# Redesigning a nanobody against an MSBL1 antitoxin

The target is an antitoxin from candidate division MSBL1.

Target sequence: MSETVERGGEIRKDPNICDGAPVVEGTRTRVLDIVIAFEHEGLSPDEIVDRYPQLDLGDVHSALSYYYKNVEEIKEALRKKDELWAEK

Starting nanobody, numbered sequentially along the chain: EVQLVESGGGLVQTGGSLRLSCTASGSISSLNTMGWYRQVPGTQYELVAGIFRRGLIIYEDSVKGRFTISRDNAKNTLYLQMNSLKPEDTGMYYCAGFRIRLITLSWGQGTQVTVSS

Modelled complex:
Amino acid sequence: MSETVERGGEIRKDPNICDGAPVVEGTRTRVLDIVIAFEHEGLSPDEIVDRYPQLDLGDVHSALSYYYKNVEEIKEALRKKDELWAEK
Amino acid sequence: EVQLVESGGGLVQTGGSLRLSCTASGSISSLNTMGWYRQVPGTQYELVAGIFRRGLIIYEDSVKGRFTISRDNAKNTLYLQMNSLKPEDTGMYYCAGFRIRLITLSWGQGTQVTVSS
């Protein structure tokens, strides 16, 4: 059996979870949620773990690494979120 | 709006060193994330090294121990010190910065790095 199942810190896309947005494996926490908490709200990785008790520090660091490696994707995700707000 | 201009590229022999600079038109302290990316024409961009405003640093595995990213907020400049260069490091190097509150991703024009055998 592969060791990829139930490993903390992996980022997964599943069309049945958050419309396929990248999430921390085994959770419904989006990478975008962590990016906003870290960059926009100024939370430290420890504070993010406090806010999202299903995560550990490895998960937070994995999400931030994904963000850095996929910066255009994360920018577009933020833009889509902003468009939904504007359409209200 | 922040405009980024890279410099410091050139032709070097294997084992050589280069220091790339990325100078911003505005304060880099407002950028949440800055990084160096590289591309060989016809391929996708590859992260080389990144630095968050809060100091967390990420390196691609192939450059760890050889490259060092840093920034100088007073000079509005991001640096990449590249040591022990290999032909595989050849490519166009781009500086990028992301300002999350404005959802703005800025890219420089690139600086060519060519490492000869």

Every structure and outcome described here is a model's prediction, plausible but unverified by experiment.

## T33L

T33L was likely a setback. In the starting design, the binder's Thr33, in CDR1, hydrogen-bonded to the target's Tyr67 and rested against Tyr67 and Tyr68. Leucine is bulkier and has no hydroxyl, so it may have fitted these surroundings poorly, though the model could not place the candidate reliably.

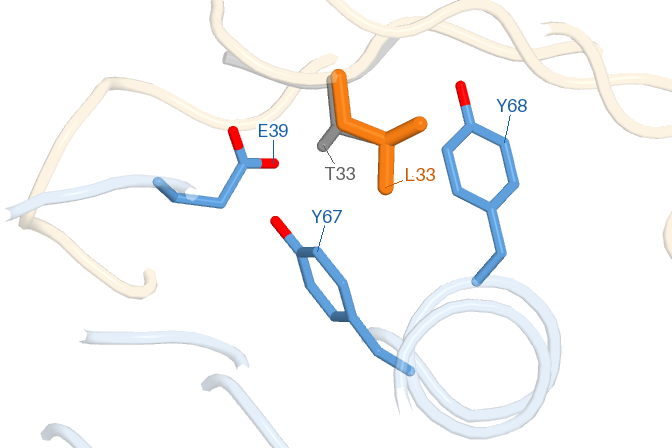
T33L on the earlier pose near the target's Glu39, Tyr67 and Tyr68, with the old side chain gray, the new one orange and target residues blue. The close-ups each come from a single predicted structure, whose polar contacts are dashed; a bond that most other predictions lack is treated as absent in the text.

## T33F/I51W

With T33F/I51W, the binder was predicted to bind the target less readily. Its Ile51, in CDR2, had hydrogen-bonded through the backbone to the target's Tyr68, which Thr33 also touched. Two large rings may have crowded that area, but no dependable structure emerged to implicate either.

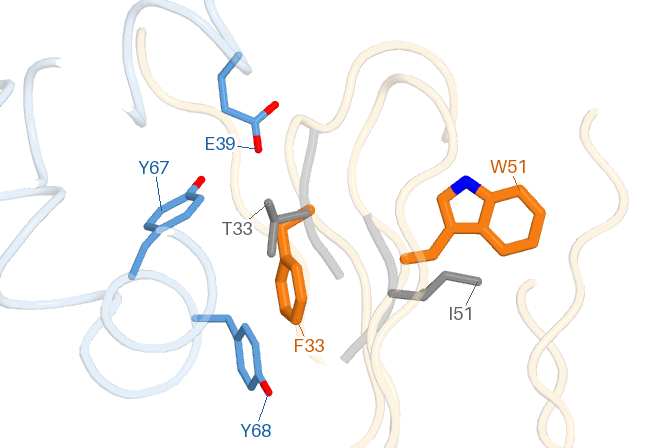
T33F/I51W with the target's Glu39, Tyr67 and Tyr68.

## T33A/R54N

Owing to T33A/R54N, the modelled complex weakened. Alanine removed the hydroxyl that had bonded to the target's Tyr67. Asparagine shortened the binder's Arg54, in CDR2, which had lain against the target's Phe38 and Gly42 and hydrogen-bonded to the Gly42 backbone. The binding arrangement became uncertain, and the two effects could not be separated.

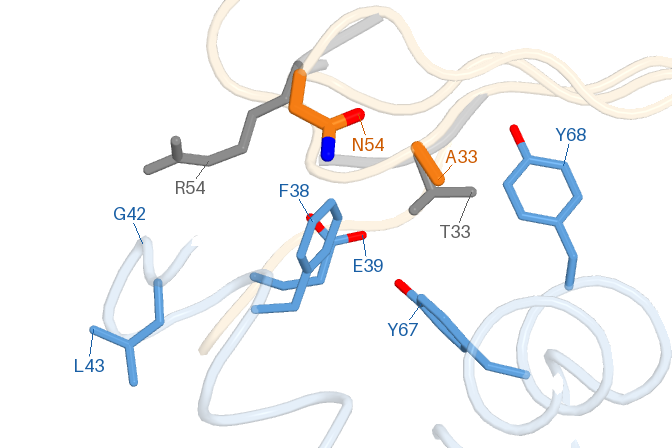
T33A/R54N on the earlier pose, with the target's Phe38, Glu39, Gly42, Tyr67 and Tyr68.

## R54P

R54P appeared to have little effect on predicted binding. Proline only grazed the target's Phe38 and gave up the hydrogen bond to Gly42. The binder's Phe52 also lost touch with the target's Glu39, as did its Ile103 with the target's Lys75. That these losses cost so little suggests the arginine was dispensable here. The starting design remained the running best.

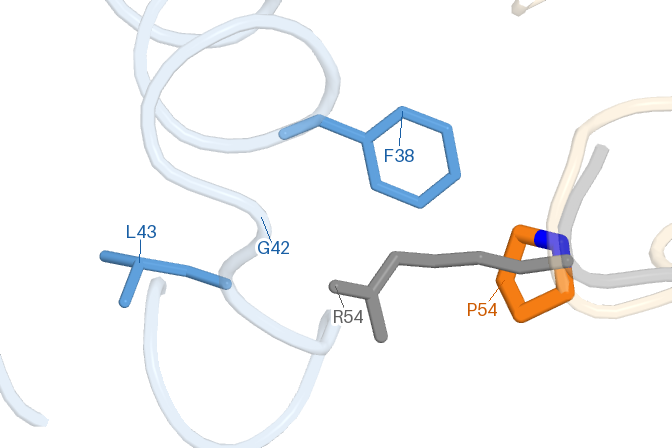
R54P with the target's Phe38, Gly42 and Leu43.

## T33E/R101G

The binder was altered by T33E/R101G, and its predicted grip loosened. Glutamate put a negative charge near the target's acidic Glu39, while glycine removed the CDR3 side chain that had leaned on the target's His40. Repulsion and a floppier loop are both possible causes, but the model offered no trustworthy complex to check.

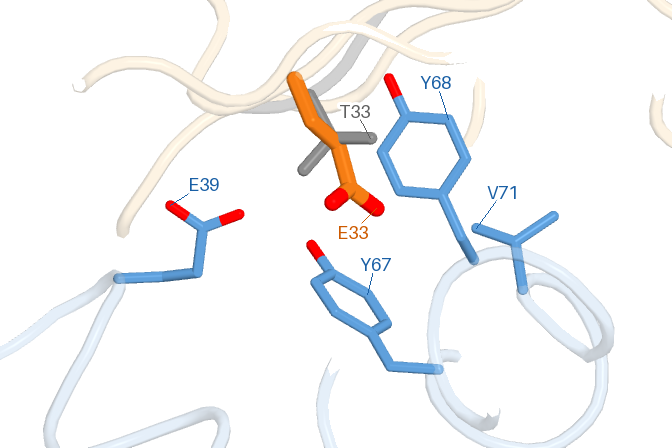
T33E on the earlier pose, with the target's Glu39, Tyr67, Tyr68 and Val71.

## N32D/I100F

Swapped into the running best, N32D/I100F boosted predicted binding. In CDR3, the binder's Ile100 had touched the target's Glu39 and Leu78. Phenylalanine kept both and extended to Val35, Ile36 and His40, its broad ring suiting this partly hydrophobic patch.

In CDR1, the binder's Asn32 had rested on the target's Glu39, and aspartate now placed a like charge beside it, which is normally unfavorable. The ring looks the likelier source of the gain, although the changes arrived together. Both were carried forward.

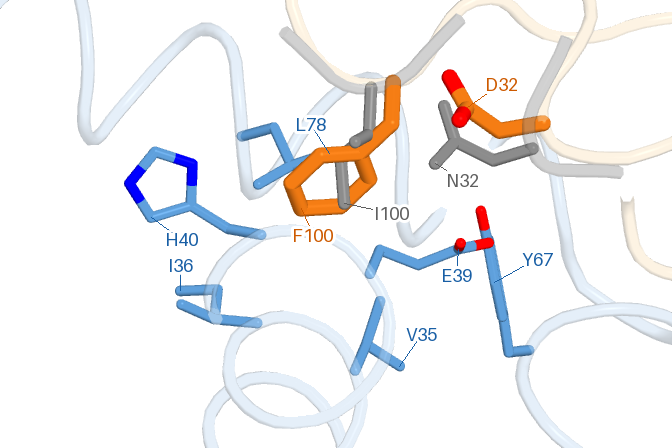
N32D/I100F with the target's Val35, Ile36, Glu39, His40, Tyr67 and Leu78.

## T33L/L56V

T33L/L56V was likely a major setback. In the new running best, the binder's Thr33 still lay against the target's Tyr67 and Tyr68, though without its hydrogen bond, and Leu56 in CDR2 touched the target's His61. The candidate enlarged the first side chain and shortened the second. Its position on the target was too uncertain to explain the drop.

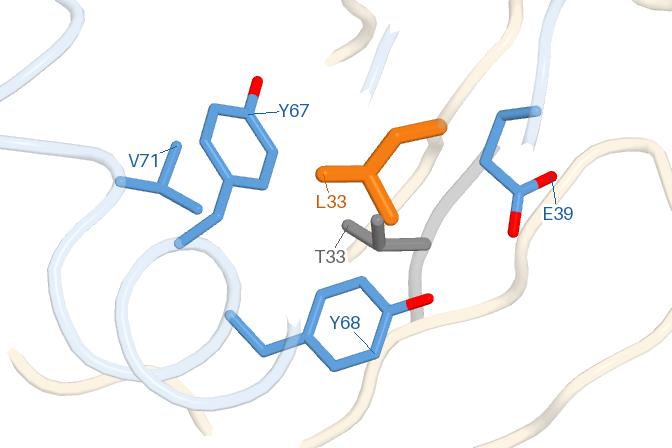
T33L with the target's Glu39, Tyr67, Tyr68 and Val71.

## G50T/R54H

Carrying G50T/R54H, the binder was expected to bind far less readily. Its Gly50, in CDR2, had just brushed the target's Tyr68, so a branched side chain may have lacked room. Histidine also replaced Arg54, which by now hydrogen-bonded to the target backbone at Phe38, Gly42 and Leu43. Without a credible docked structure, neither change could be singled out.

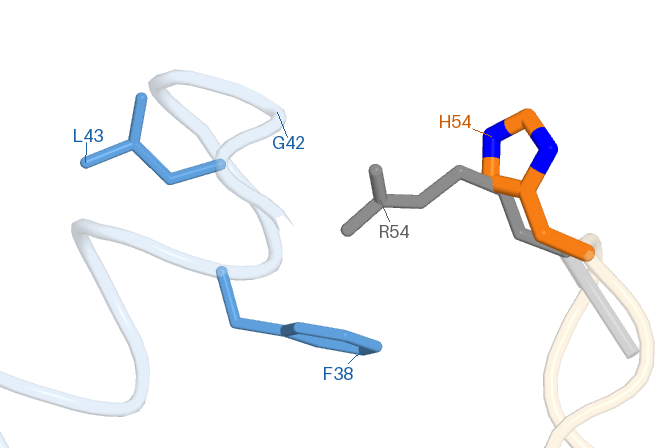
R54H on the earlier pose, with the target's Phe38, Gly42 and Leu43.

## I51G/L105R

Owing to I51G/L105R, the predicted complex weakened. The binder's Leu105, in CDR3, had nestled against the target's Val71, Glu72 and Lys75. Arginine could in principle pair with Glu72, but it would also bring positive charge near Lys75. Glycine at binder position 51 may have loosened the backbone that bonded to the target's Tyr68. The model left the arrangement unresolved.

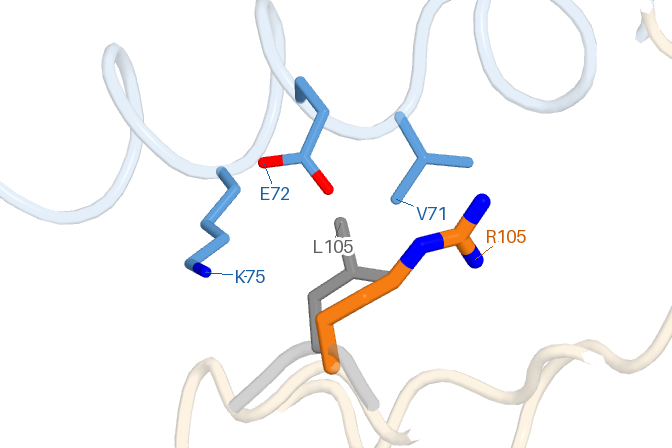
L105R with the target's Val71, Glu72 and Lys75.

## I103W

I103W appeared to impair predicted binding severely. The binder's Ile103, in CDR3, had sat along a target helix among Lys75, Leu78, Arg79 and Asp82. A compact hydrocarbon can cover leucine and the carbon stems of charged neighbors. Tryptophan was probably too large for that spot, and no convincing complex was found.

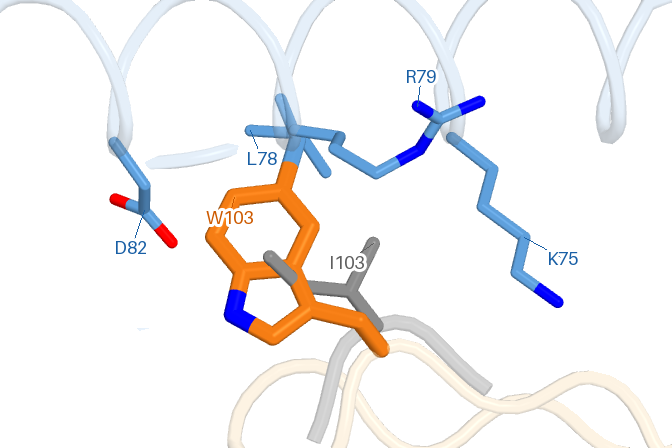
I103W with the target's Lys75, Leu78, Arg79 and Asp82.

## T33L with Asp32 and Phe100

The binder was altered by T33L alone, and its modelled grip loosened sharply. Its Thr33 had no hydrogen bond to lose in this background, only contact with the target's Tyr67 and Tyr68. That points toward leucine's size or shape as the difficulty among these neighbors, though the prediction was too unsettled to show a clash.

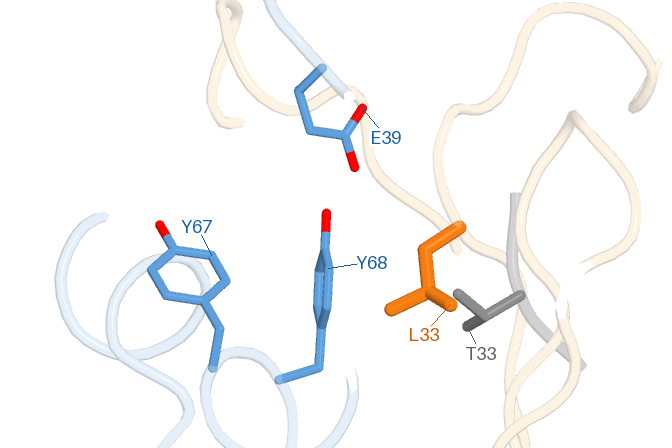
T33L with the target's Glu39, Tyr67 and Tyr68.

## D32E/F98Y

Introduced into the running best, D32E/F98Y impaired predicted binding. Glutamate lengthened the binder's acidic side chain beside the target's Glu39. Tyrosine added a hydroxyl to the binder's Phe98, a CDR3 ring lodged among the target's Tyr67, Val71, Lys75 and Leu78. Burying a polar group there could be costly, but no reliable structure distinguished that from charge repulsion.

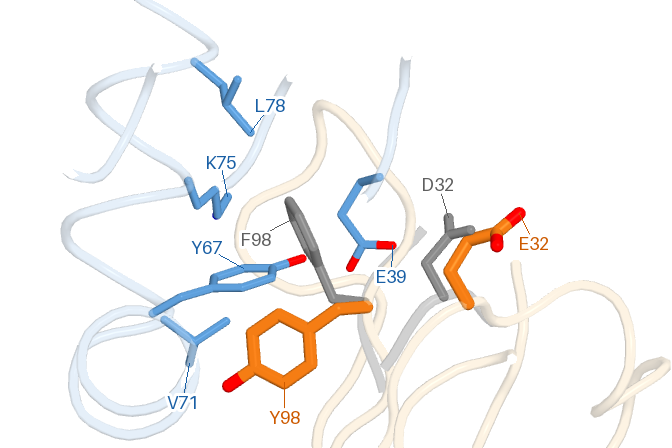
D32E/F98Y on the earlier pose, with the target's Glu39, Tyr67, Val71, Lys75 and Leu78.

## F100M

F100M was likely a step backward. Methionine is hydrophobic too, but it is narrower and more flexible than the ring that had spanned the target's Val35, Ile36, Glu39, His40 and Leu78. Its own contacts could not be established. Still, this isolated change supported the idea that the patch prefers a broad, rigid side chain.

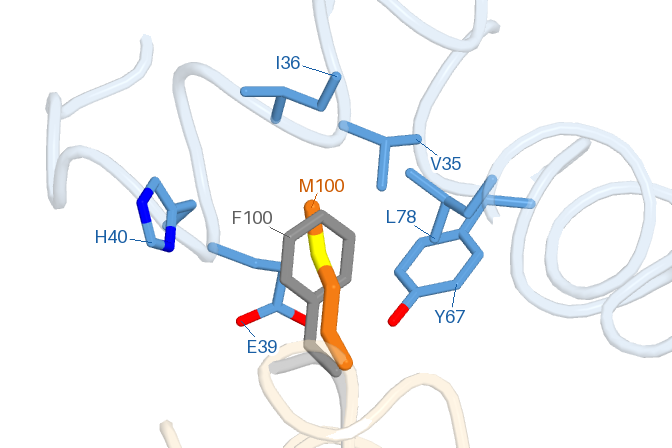
F100M with the target's Val35, Ile36, Glu39, His40, Tyr67 and Leu78.

## I103L

With I103L, the binder was predicted to bind about as before. Leucine kept contact with the target's Leu78 and Arg79 but not Lys75 or Asp82, and the binder's framework Trp107 lost its hydrogen bond to the target's Glu72. The site seemed to tolerate a similarly sized aliphatic residue much better than tryptophan. The running best kept Ile103.

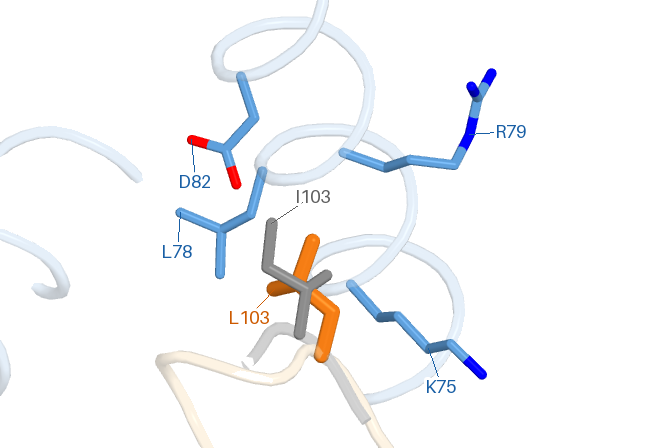
I103L with the target's Lys75, Leu78, Arg79 and Asp82.

## G35Q

Owing to G35Q, the computed complex weakened. The binder's Gly35, in CDR1, had made only glancing contact with the target's Tyr68. Such a glycine can matter for the space it leaves, and glutamine may have intruded where the tyrosine needed to sit. The model did not settle on a placement.

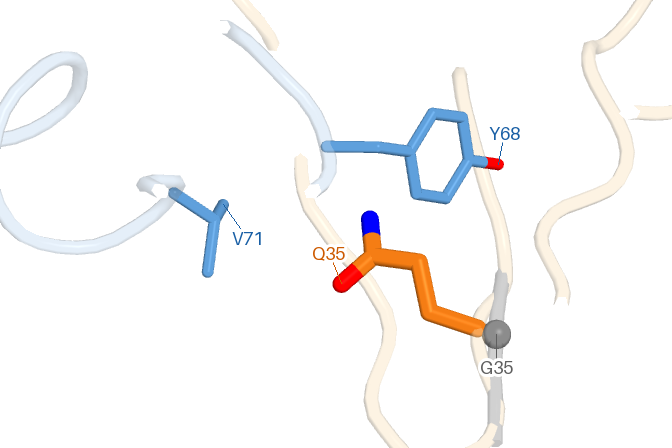
G35Q on the earlier pose, with the target's Tyr68 and Val71.

## G35W/F52Y

G35W/F52Y appeared to impair predicted binding. Tryptophan put still more bulk at binder position 35, next to the target's Tyr68. Tyrosine added a hydroxyl to the binder's Phe52, in CDR2, which had been surrounded by the target's Phe38, Glu39, Leu64, Tyr67 and Tyr68. Crowding would fit both changes, although the resulting structure was too doubtful to confirm it.

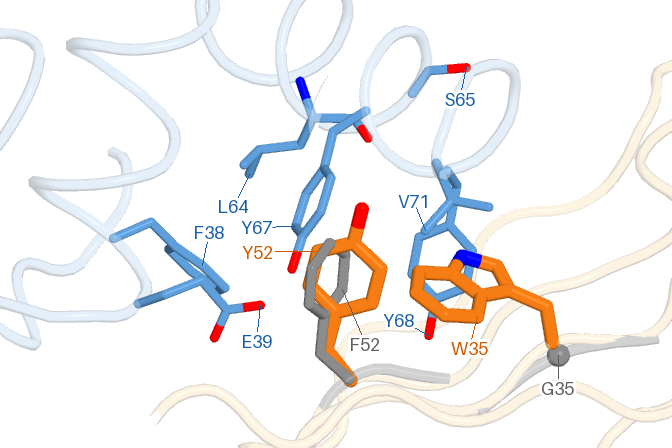
G35W/F52Y on the earlier pose, with the target's Phe38, Glu39, Leu64, Tyr67 and Tyr68.

## G50P/I58N

The binder was altered by G50P/I58N, and its predicted hold loosened greatly. Proline constrained the backbone and filled space beside the target's Tyr68. Asparagine made a polar site of the binder's Ile58, in CDR2, which had covered the target's Leu64, Ser65 and Tyr68. Either could have disturbed the tyrosine's surroundings, and no clear binding mode survived.

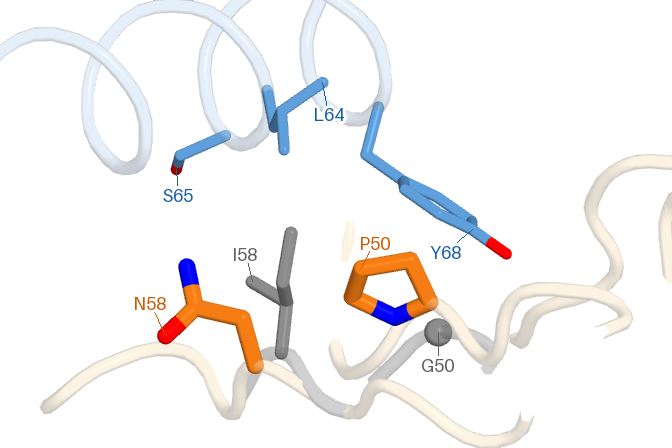
G50P/I58N on the earlier pose, with the target's Leu64, Ser65 and Tyr68.

## F52G/L56V

Swapped into the running best, F52G/L56V boosted predicted binding. The binder gave up the extensive contacts of its Phe52 ring, and Gly52 instead made a backbone hydrogen bond to the target's Tyr68. Where the binder's Leu56 had touched the target's His61, Val56 met Phe38 and Pro45 and also bonded through its backbone to Tyr68.

These bonds replaced those from the binder's Met34 and Ile51. Its Thr33 stopped packing against the target's Tyr67 but hydrogen-bonded to Tyr67 and Glu39, and its Arg54 reached the target's Ser44. Smaller side chains apparently let CDR2 settle differently around Tyr68. Both changes were carried forward.

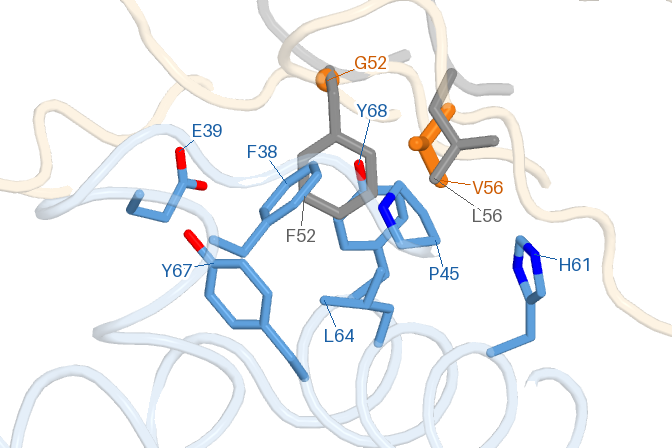
F52G/L56V with the target's Phe38, Glu39, Pro45, His61, Tyr67 and Tyr68.

## T33L with Gly52 and Val56

T33L was likely an improvement this time, and it was kept. The binder traded threonine's hydrogen bonds to the target's Glu39 and Tyr67 for hydrophobic contact with Tyr67, Tyr68 and Val71. Its Val56 also came to rest on the target's Tyr68, while its Arg54 left the target's Ser44.

The earlier T33L/L56V candidate had differed from this one only in retaining Phe52, and it had fared far worse than its parent. Removing that ring therefore seems to have made room for leucine against the same target tyrosines.

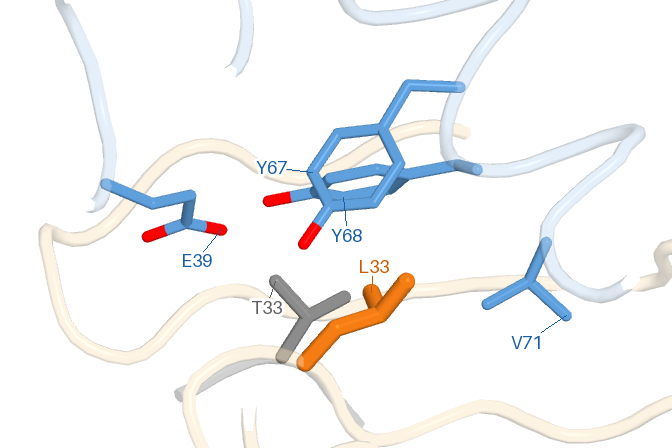
T33L with the target's Glu39, Tyr67, Tyr68 and Val71.

## The overall best design

The best design carried N32D/T33L/F52G/L56V/I100F. It was predicted to bind far better than the starting nanobody, with a confidently modelled interface.

Final sequence: EVQLVESGGGLVQTGGSLRLSCTASGSISSLDLMGWYRQVPGTQYELVAGIGRRGVIIYEDSVKGRFTISRDNAKNTLYLQMNSLKPEDTGMYYCAGFRFRLITLSWGQGTQVTVSS

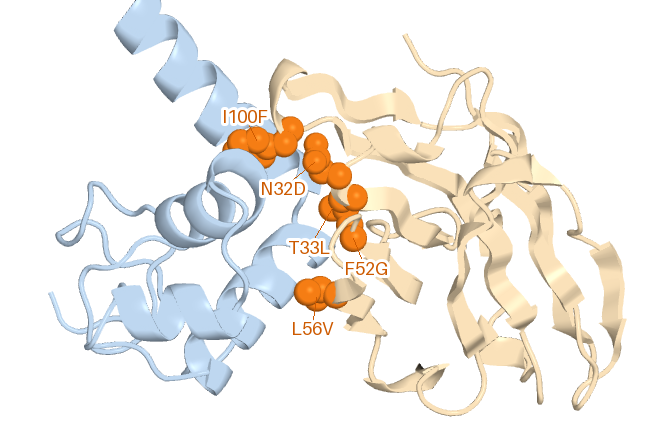
The whole final complex, with the target pale blue, the binder pale orange and side chains that differ from the start as orange spheres.

## What this target wants from a binder

The predictions favor a close fit around the target's Tyr68. The binder supplied hydrophobic contact from Leu33, Leu47, Val56 and Ile58, backbone hydrogen bonds from Gly52 and Val56, and a bond from framework Tyr37 to the tyrosine's backbone. Leucine at binder position 33 was favored only once position 52 was glycine. Glycine also looks safest at 35 and 50, though position 50 was never changed alone.

In CDR3, the predictions favor phenylalanine at 100 for the target patch running from Val35 to His40 and across to Leu78. The binder's Phe98, Leu105 and a medium aliphatic residue at 103 covered the target helix around Val71, Lys75 and Leu78, while framework Tyr45 and Trp107 hydrogen-bonded to the target's Glu72.

The clearest things to avoid are tryptophan at binder position 103, methionine at 100, bulk at 35, and Leu33 alongside Phe52. The binder's Arg54 seemed replaceable in the starting design, and its Asp32, still beside the target's like-charged Glu39, was never shown to help on its own.